User: A tyrosine on a loop stands out in an otherwise largely helical site rich in glutamate and alanine. The target is the NTP pyrophosphohydrolase MazG putative catalytic core domain-containing protein, and the binder is a nanobody.

Target sequence: MKEFDKNYKLLDEMYQDDYYPAFLVDKVKDELQKVIDLLESGETDIEVVQETLDEAVCGINDLQEEFDENDSEIETVARECIAANVAYILEWFNIPIDTEEAIRERDW

Starting nanobody: QVQLQESGGGLVQAGGSLRLSCAVSGITVSDAYMYWYRQAPGKQRELVAIIYRNGQTVYADSAKGRFTISRDNTKNTVYLQMDNLKPEDTAVYYCNALHGFSTYWGQGTQVTVSS

Computed backbone of the complex, before any changes:
């Protein structure tokens, strides 16, 4: 089983920007961590991985209201940051899912 | 049309240096996440280095202290300076970009380090 890159700072661009409350970025990270946890367990079935991605992305969709309530938004910078993190995770684990497909359930 | 073209690979003696270039067209390198990966024979492709949009860098443990990723925004080009090369660094090196929600790969450039 392969461990995720200990040197990669998940969602670093969002954490560095005060526009995004850190406790909400933590919740986005928790959703991405579900995908990482599955892949660290050795899962390689593309359908199972995609299903977990869909669940994580739907979890991120649900956070949009909390961002709004805290004078923030999952906007273009955040959207691309999340996509970059997903792409990195999949490449690290050698999962051949295109990034646009991986985040297909997004409404952001 | 986005295109990534690597160059600068070749044969080098152990302890030597090489500089790889990734010439990019169709997107601006400072608006993208830019990566160097490598793939040795019989091994999975692995990260070497990242340069983020804000200029911060991340390196794989195998590259730290020996390799440097950089970019030149006026040439729209990303570089990998590789110093103190070892036979274990022998691989095809790939440039990779994420821009928007799309991922782009170059064709790769071969680096061969002889003992």
């Amino acid at each position: 089983m392969k461990e995720f890159d200990k040197n990669y700072k998940l969602l670093d661009e969002m954490y560095q920007d005060d526009y995004y409350p850190a406790f909400l970025v933590d919740k986005v990270k928790d959703e991405l961590q579900k995908v990482i946890d599955l892949l660290e367990s050795g899962e390689t079935d593309i359908e199972v991985v995609q299903e977990t991605l869909d669940e994580a992305v739907c979890g991120i969709n649900d956070l949009q209201e909390e961002f709004d309530e805290n004078d923030s938004e999952i906007e273009t910078v955040a959207r691309e940051c999340i996509a970059a993190n997903v792409a990195y995770i999949l490449e690290w684990f050698n999962i051949p899912i295109d990034t646009e497909e991986a985040i297909r359930e997004r409404d952001w | 049309q986005v295109q990534l073209q690597e160059s600068g690979g070749g044969l080098v003696q152990a302890g030597g240096s090489l500089r790889l270039s990734c010439a990019v067209s169709g997107i601006t390198v400072s608006d993208a996440y830019m990566y160097w990966y490598r793939q040795a024979p019989g091994k999975q492709r692995e990260l070497v280095a990242i340069i983020y949009r804000n200029g911060q860098t991340v390196y794989a443990d195998s590259a730290k202290g020996r390799f440097t990723i950089s970019r030149d925004n006026t040439k729209n080009t990303v570089y990998l300076q590789m110093d103190n090369l070892k036979p274990e660094d022998t691989a095809v090196y790939y440039c990779n970009a994420l821009h928007g929600f799309s991922t782009y790969w170059g064709q790769g450039t071969q680096v061969t380090v002889s003992s």

How do they meet?

Model: All structures and binding effects here are computed predictions, not experimental measurements. Numbering runs sequentially along each chain, without an antibody scheme.

That tyrosine, target Y8, lies against I50 and Y52 of the binder's CDR2, while binder R53 forms salt bridges with target E13 and E80. Y33 in CDR1 also reaches E13. CDR3 covers helical surface around target A84 and I103, and the framework meets target N7, Y88 and E91. Each variant is built on and compared with the template, the best design so far.

User: Binder V58 in CDR2 rests on target N7, and F101 in CDR3 on target R79, E80, A83, E100, I103 and R106. What do V58Q and F101L do?

Model: They give a large predicted gain, and both enter the template. Q58 hydrogen-bonds to the N7 backbone and touches target Y8, although binder K64 loses its bond to N7. L101 keeps R79, E100 and I103. The added amide or the more compact hydrophobic side chain could be responsible.

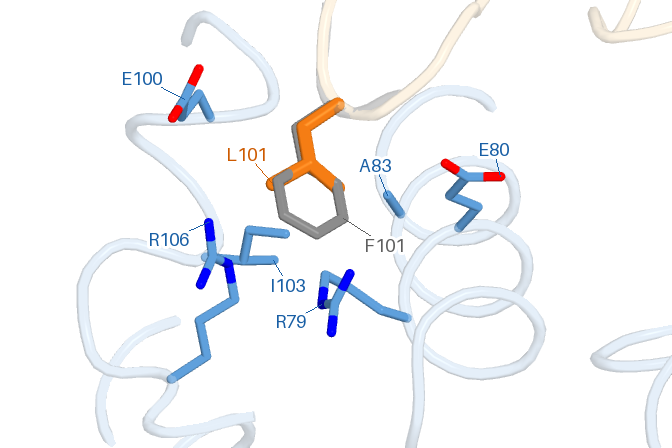
F101L is shown with the old side chain gray, the new one orange, and target R79, E80, A83, E100, I103 and R106 blue. Here and below, any dashes link polar atoms that lie close in one sampled model; only those that persist from model to model count as bonds in the text.

User: In CDR3, L98 touches target A84, and L101 has those three partners. How about L98V with L101W?

Model: The result is a large predicted loss. V98 adds target A87 and W101 adds A83 and R106, but binder D61 loses its hydrogen bond to target N7. Tryptophan may be too bulky here, though the valine could also be at fault.

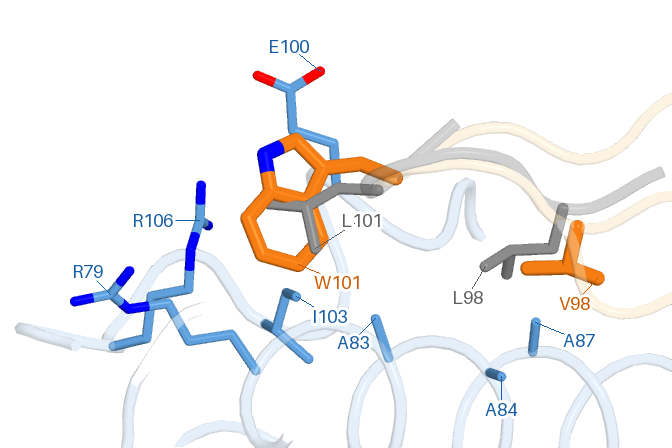
L101W and L98V appear with target R79, A83, A84, A87, E100, I103 and R106.

User: Y35 in CDR1 only grazes target A84 and Y88. What if Y35A accompanies L98W, at the leucine over A84?

Model: That pair brings a large predicted loss. W98 spreads across target A83, A84, A87 and T99, while A35 has no lasting contact. The binder shifts, giving up packing against target Y8, Y88 and E91, which probably outweighs the added local coverage.

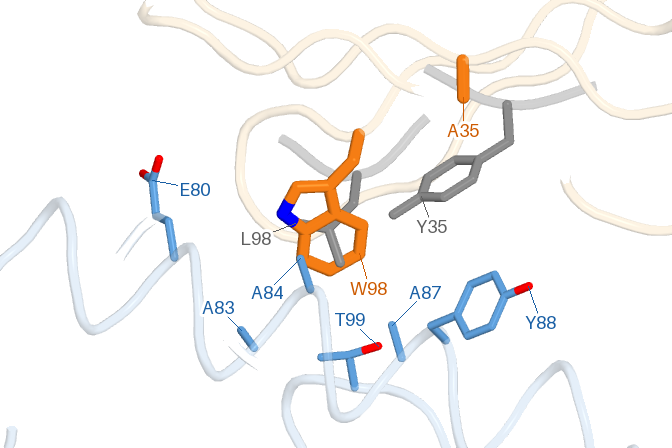
L98W and Y35A are drawn with target A83, A84, A87, Y88 and T99.

User: And L98F alone, replacing the same leucine on target A84?

Model: Predicted binding is essentially unchanged, so the template keeps leucine. F98 covers target A83, A84, A87 and T99, whose small side chains leave room for a ring. However, binder L101 leaves target R79 and binder T103 loses its hydrogen bond to T99, so the effects may cancel.

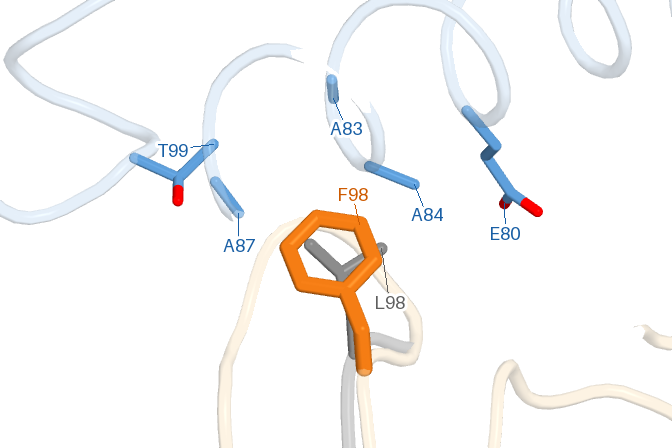
L98F is shown beside target E80, A83, A84, A87 and T99.

User: Binder Y33 hydrogen-bonds to target E13 and lies against E13 and A84, while binder Y52 now just brushes Y8. What follows from Y33R and Y52N?

Model: A large predicted loss follows. R33 makes a salt bridge with E13 and keeps A84, and N52 also touches E13. An exposed charge pair may not repay the removal of aromatic surface, but neither change is isolated.

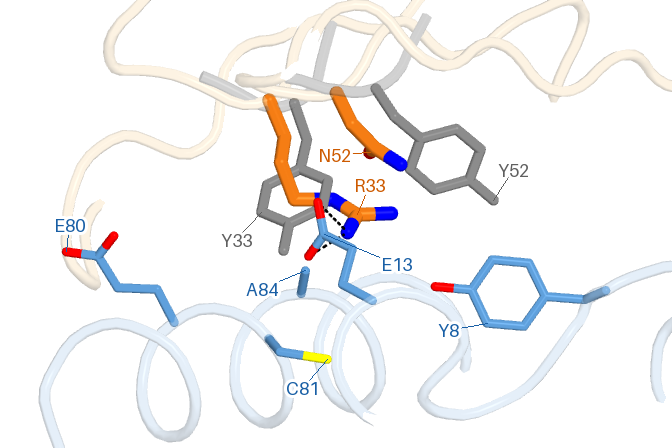
Y33R and Y52N appear among target Y8, E13, E80, C81 and A84.

User: In CDR3, G100 skims target E80 and A83, and S102 has no regular partner. What about G100K with S102R?

Model: This variant shows a predicted loss. K100 hardly reaches E80, and R102 hardly reaches target E100. The charges look complementary, yet no salt bridge forms, and replacing glycine may strain the loop.

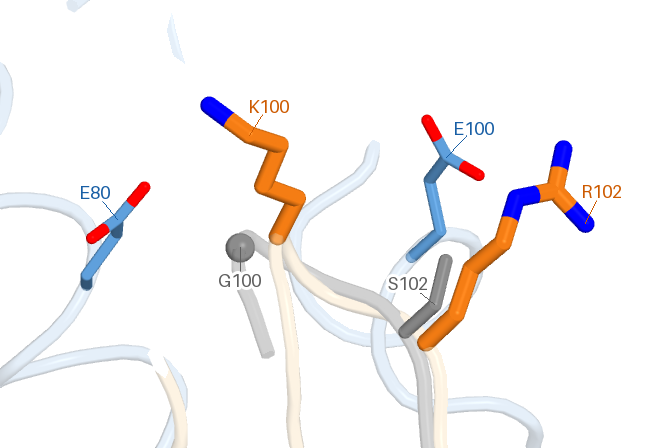
G100K and S102R are drawn with target E80 and E100.

User: Binder R53 pairs with target E13 and E80, and binder L101 sits on R79, E100 and I103. How do R53I and L101E fare?

Model: They produce a large predicted loss, and the binder moves on the target. I53 forfeits both salt bridges. E101 gains one with target R106 but lies close to the negative E100. Removing a positive charge and adding a negative one both plausibly hurt among these glutamates.

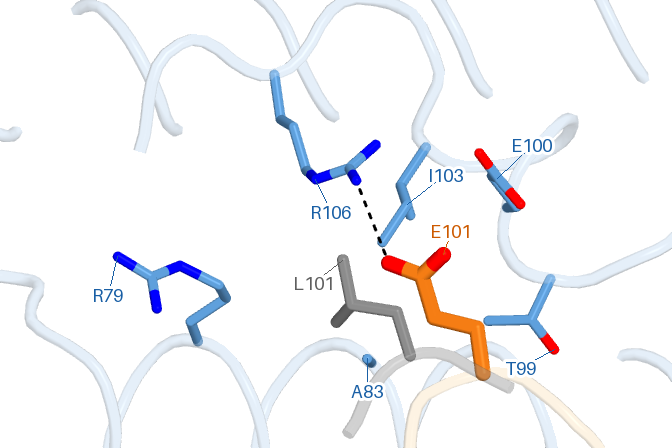
L101E is shown with target R79, A83, T99, E100, I103 and R106.

User: T103 in CDR3 hydrogen-bonds to target T99, next to the unengaged S102. What do S102H and T103L give?

Model: They give a large predicted loss. H102 finds no steady partner, and L103 trades the hydrogen bond for contact with target A87. The L98F variant loses that bond at no net cost, so the contacts do not fully explain this result.

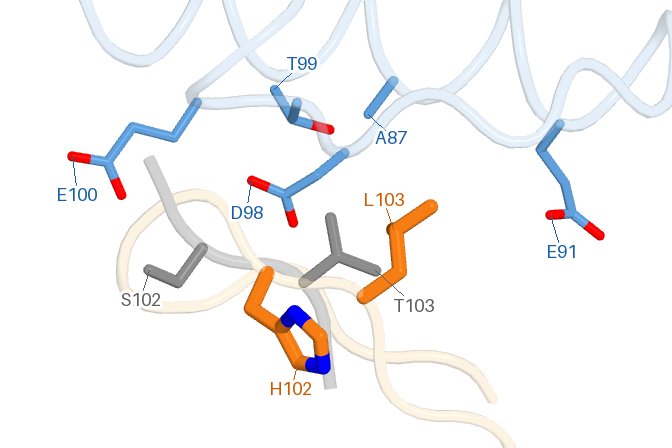
T103L and S102H appear with target A87, E91, D98, T99 and E100.

User: Q56 in CDR2 makes only glancing contact with target D12. Does Q56E matter?

Model: The prediction stays about level, and the template keeps Q56. E56 puts a negative charge near that of D12, apparently tolerated because the position is peripheral and water can screen it.

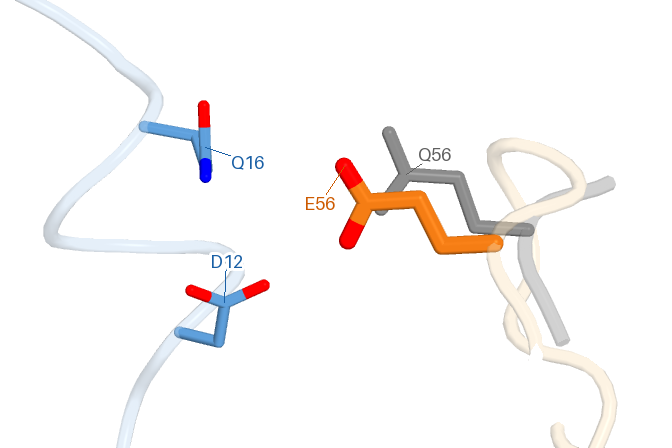
Q56E is drawn beside target D12 and Q16.

User: What about R53Y alone, at the arginine bridging target E13 and E80?

Model: The predicted loss is large. Y53 touches and hydrogen-bonds to E80, but both salt bridges disappear, as does the bond from binder T103 to target T99. This single change suggests that a neutral hydrogen bond cannot substitute for a positive charge between these glutamates.

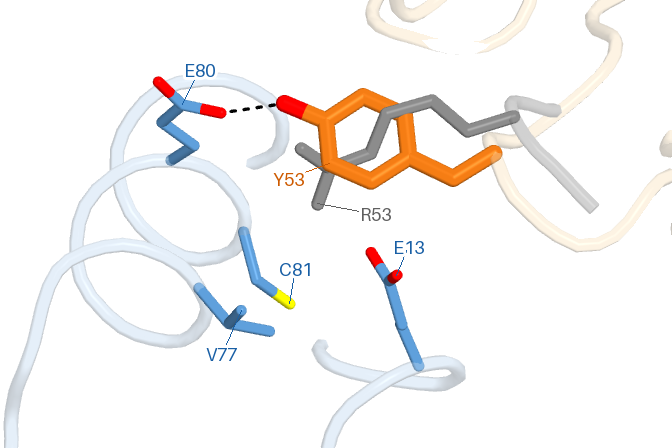
R53Y is shown with target E13, V77, E80 and C81.

User: Binder L98 covers target A84, and binder L101 covers R79, E100 and I103. What happens with L98A and L101P?

Model: There is a large predicted loss, with no reliable placement of the binder from which to read contacts. Alanine removes hydrophobic surface and proline restricts the backbone, so either might undermine CDR3.

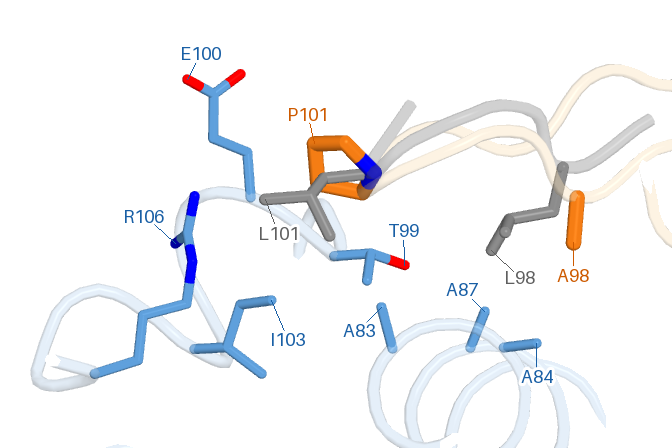
L101P and L98A appear with target A83, A84, A87, T99, E100, I103 and R106.

User: Binder I50 leans on target Y8, as L98 does on target A84. How about I50F with L98D?

Model: The outcome is a large predicted loss, and the binding position is uncertain. Aspartate would find no charge partner among the alanines, a plausible cost, although the larger ring at position 50 may contribute.

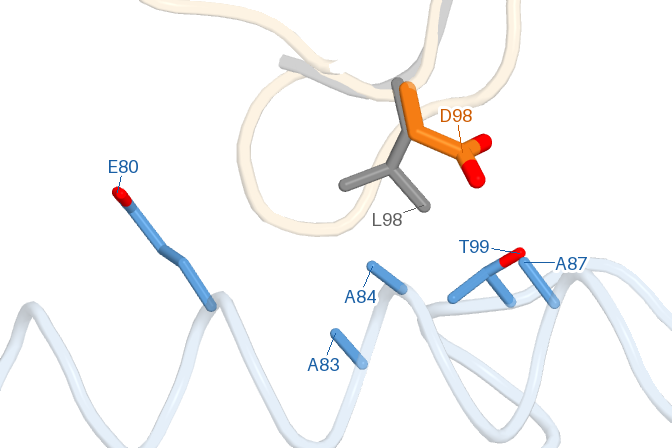
L98D is laid onto the template's pose beside target E80, A83, A84, A87 and T99.

User: With binder Y33 on target E13 and A84, and binder Y52 lightly against Y8, what do Y33R and Y52R do?

Model: They lead to a large predicted loss, without a trustworthy bound arrangement. Both variants carrying Y33R fare badly, which hints that this tyrosine matters, but both also alter position 52.

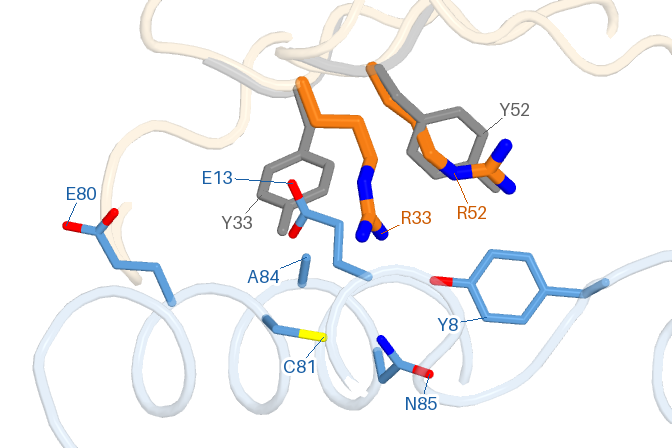
Y33R and Y52R are laid onto the template's pose with target Y8, E13, E80, C81, A84 and N85.

User: Starting from Y52's faint contact with target Y8 and L98's contact with target A84, what about Y52E plus L98F?

Model: This is a predicted gain, and both changes join the template. F98 covers target A83, A84, A87 and T99, again costing the L101 contact with R79 and the T103 bond to T99. Binder R53 and Q58 gain hydrogen bonds to the backbones of target V77 and K9 respectively, and binder Y33 touches C81.

Since L98F alone is neutral, Y52E seems to contribute, by itself or in combination. E52 lies against the like-charged target D12, which does not explain a gain, so the benefit may be indirect.

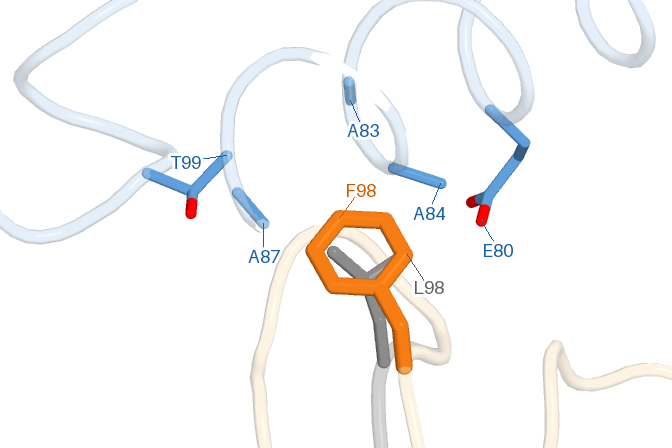
L98F is drawn against target E80, A83, A84, A87 and T99.

User: Binder I50 still rests on target Y8. What does I50W do?

Model: It causes a predicted loss. W50 keeps Y8, but the hydrogen bonds from binder Q58 to target K9 and from binder D61 to target N7 vanish. The bulky ring may disturb the fit along this target loop.

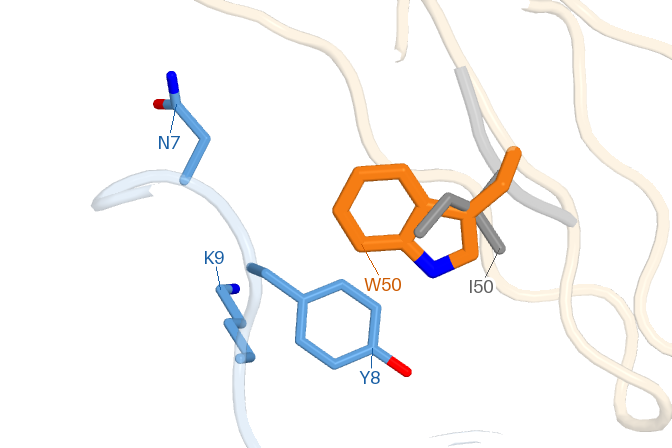
I50W appears with target N7, Y8 and K9.

User: Binder G100 lies just within reach of target E80. And G100M?

Model: A large predicted loss results, and the binder cannot be placed with confidence. Together with the variant containing G100K, this suggests that the loop needs glycine's small size or backbone freedom.

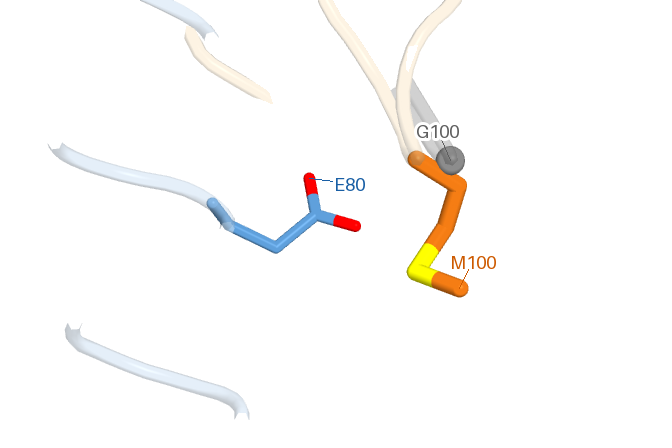
G100M is laid onto the template's pose near target E80.

User: Binder S102 still lacks a consistent target contact. How does S102K fare?

Model: It yields a predicted gain and enters the template. K102 only brushes target E100, while binder Y33, R53 and F98 all gain packing against target E80. General attraction to the acidic surface or a small settling of the loop may be the reason. The similar S102R appears only alongside G100K, which could mask a benefit.

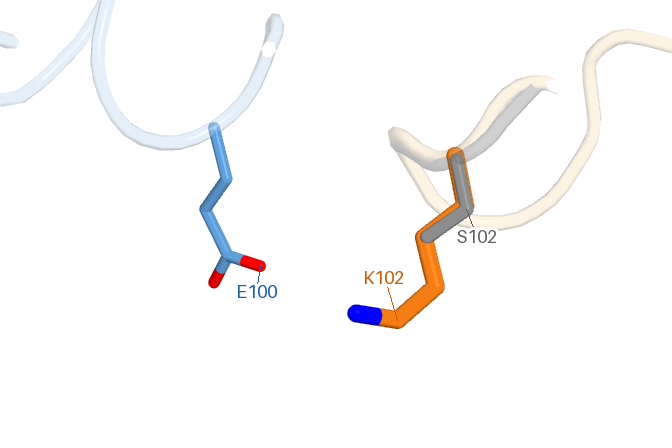
S102K is shown near target E100.

User: Which design is best overall, and what does this target want from a binder?

Model: The best carries Y52E, V58Q, L98F, F101L and S102K, a large predicted gain over the start with a confidently modelled interface.

Final nanobody: QVQLQESGGGLVQAGGSLRLSCAVSGITVSDAYMYWYRQAPGKQRELVAIIERNGQTQYADSAKGRFTISRDNTKNTVYLQMDNLKPEDTAVYYCNAFHGLKTYWGQGTQVTVSS

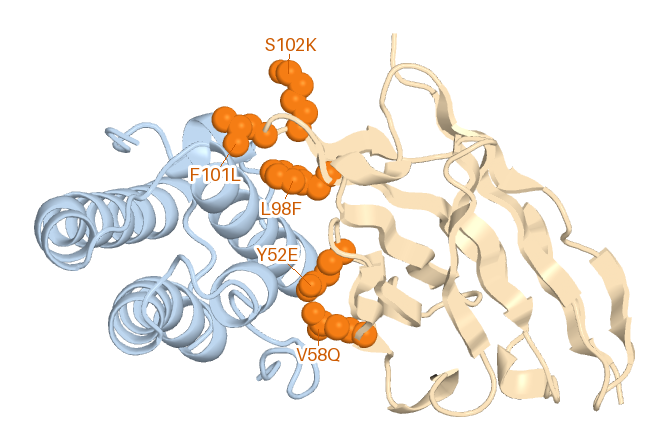
The whole final complex shows the target in pale blue and the binder in pale orange, with side chains that differ from the start as orange spheres.

The predictions favor a binder with arginine at 53 by target E13 and E80, and tyrosine at 33 linking E13 to the surface around A84. In CDR3, they favor leucine or phenylalanine at 98 over the target's alanines, glycine at 100, leucine at 101 against target R79, E100 and I103, and lysine at 102. The backbone at binder positions 100 and 101 also hydrogen-bonds to E80.

Along the target's N7 to K9 loop, the preferred binder has compact I50 and hydrogen-bonding Q58, D61 and K64. Framework L47 covers target Y88, while framework Y37 and W105 cover E91.

The predictions argue against replacing binder R53 or G100 and against enlarging I50. Less certainly, because the changes come in pairs, they disfavor arginine at 33, leucine at 103, small, charged or very large residues at 98, and tryptophan, glutamate or proline at 101. Charge is best judged position by position: despite the acidic site, several variants with added positive charge show predicted losses, and the favored design includes E52.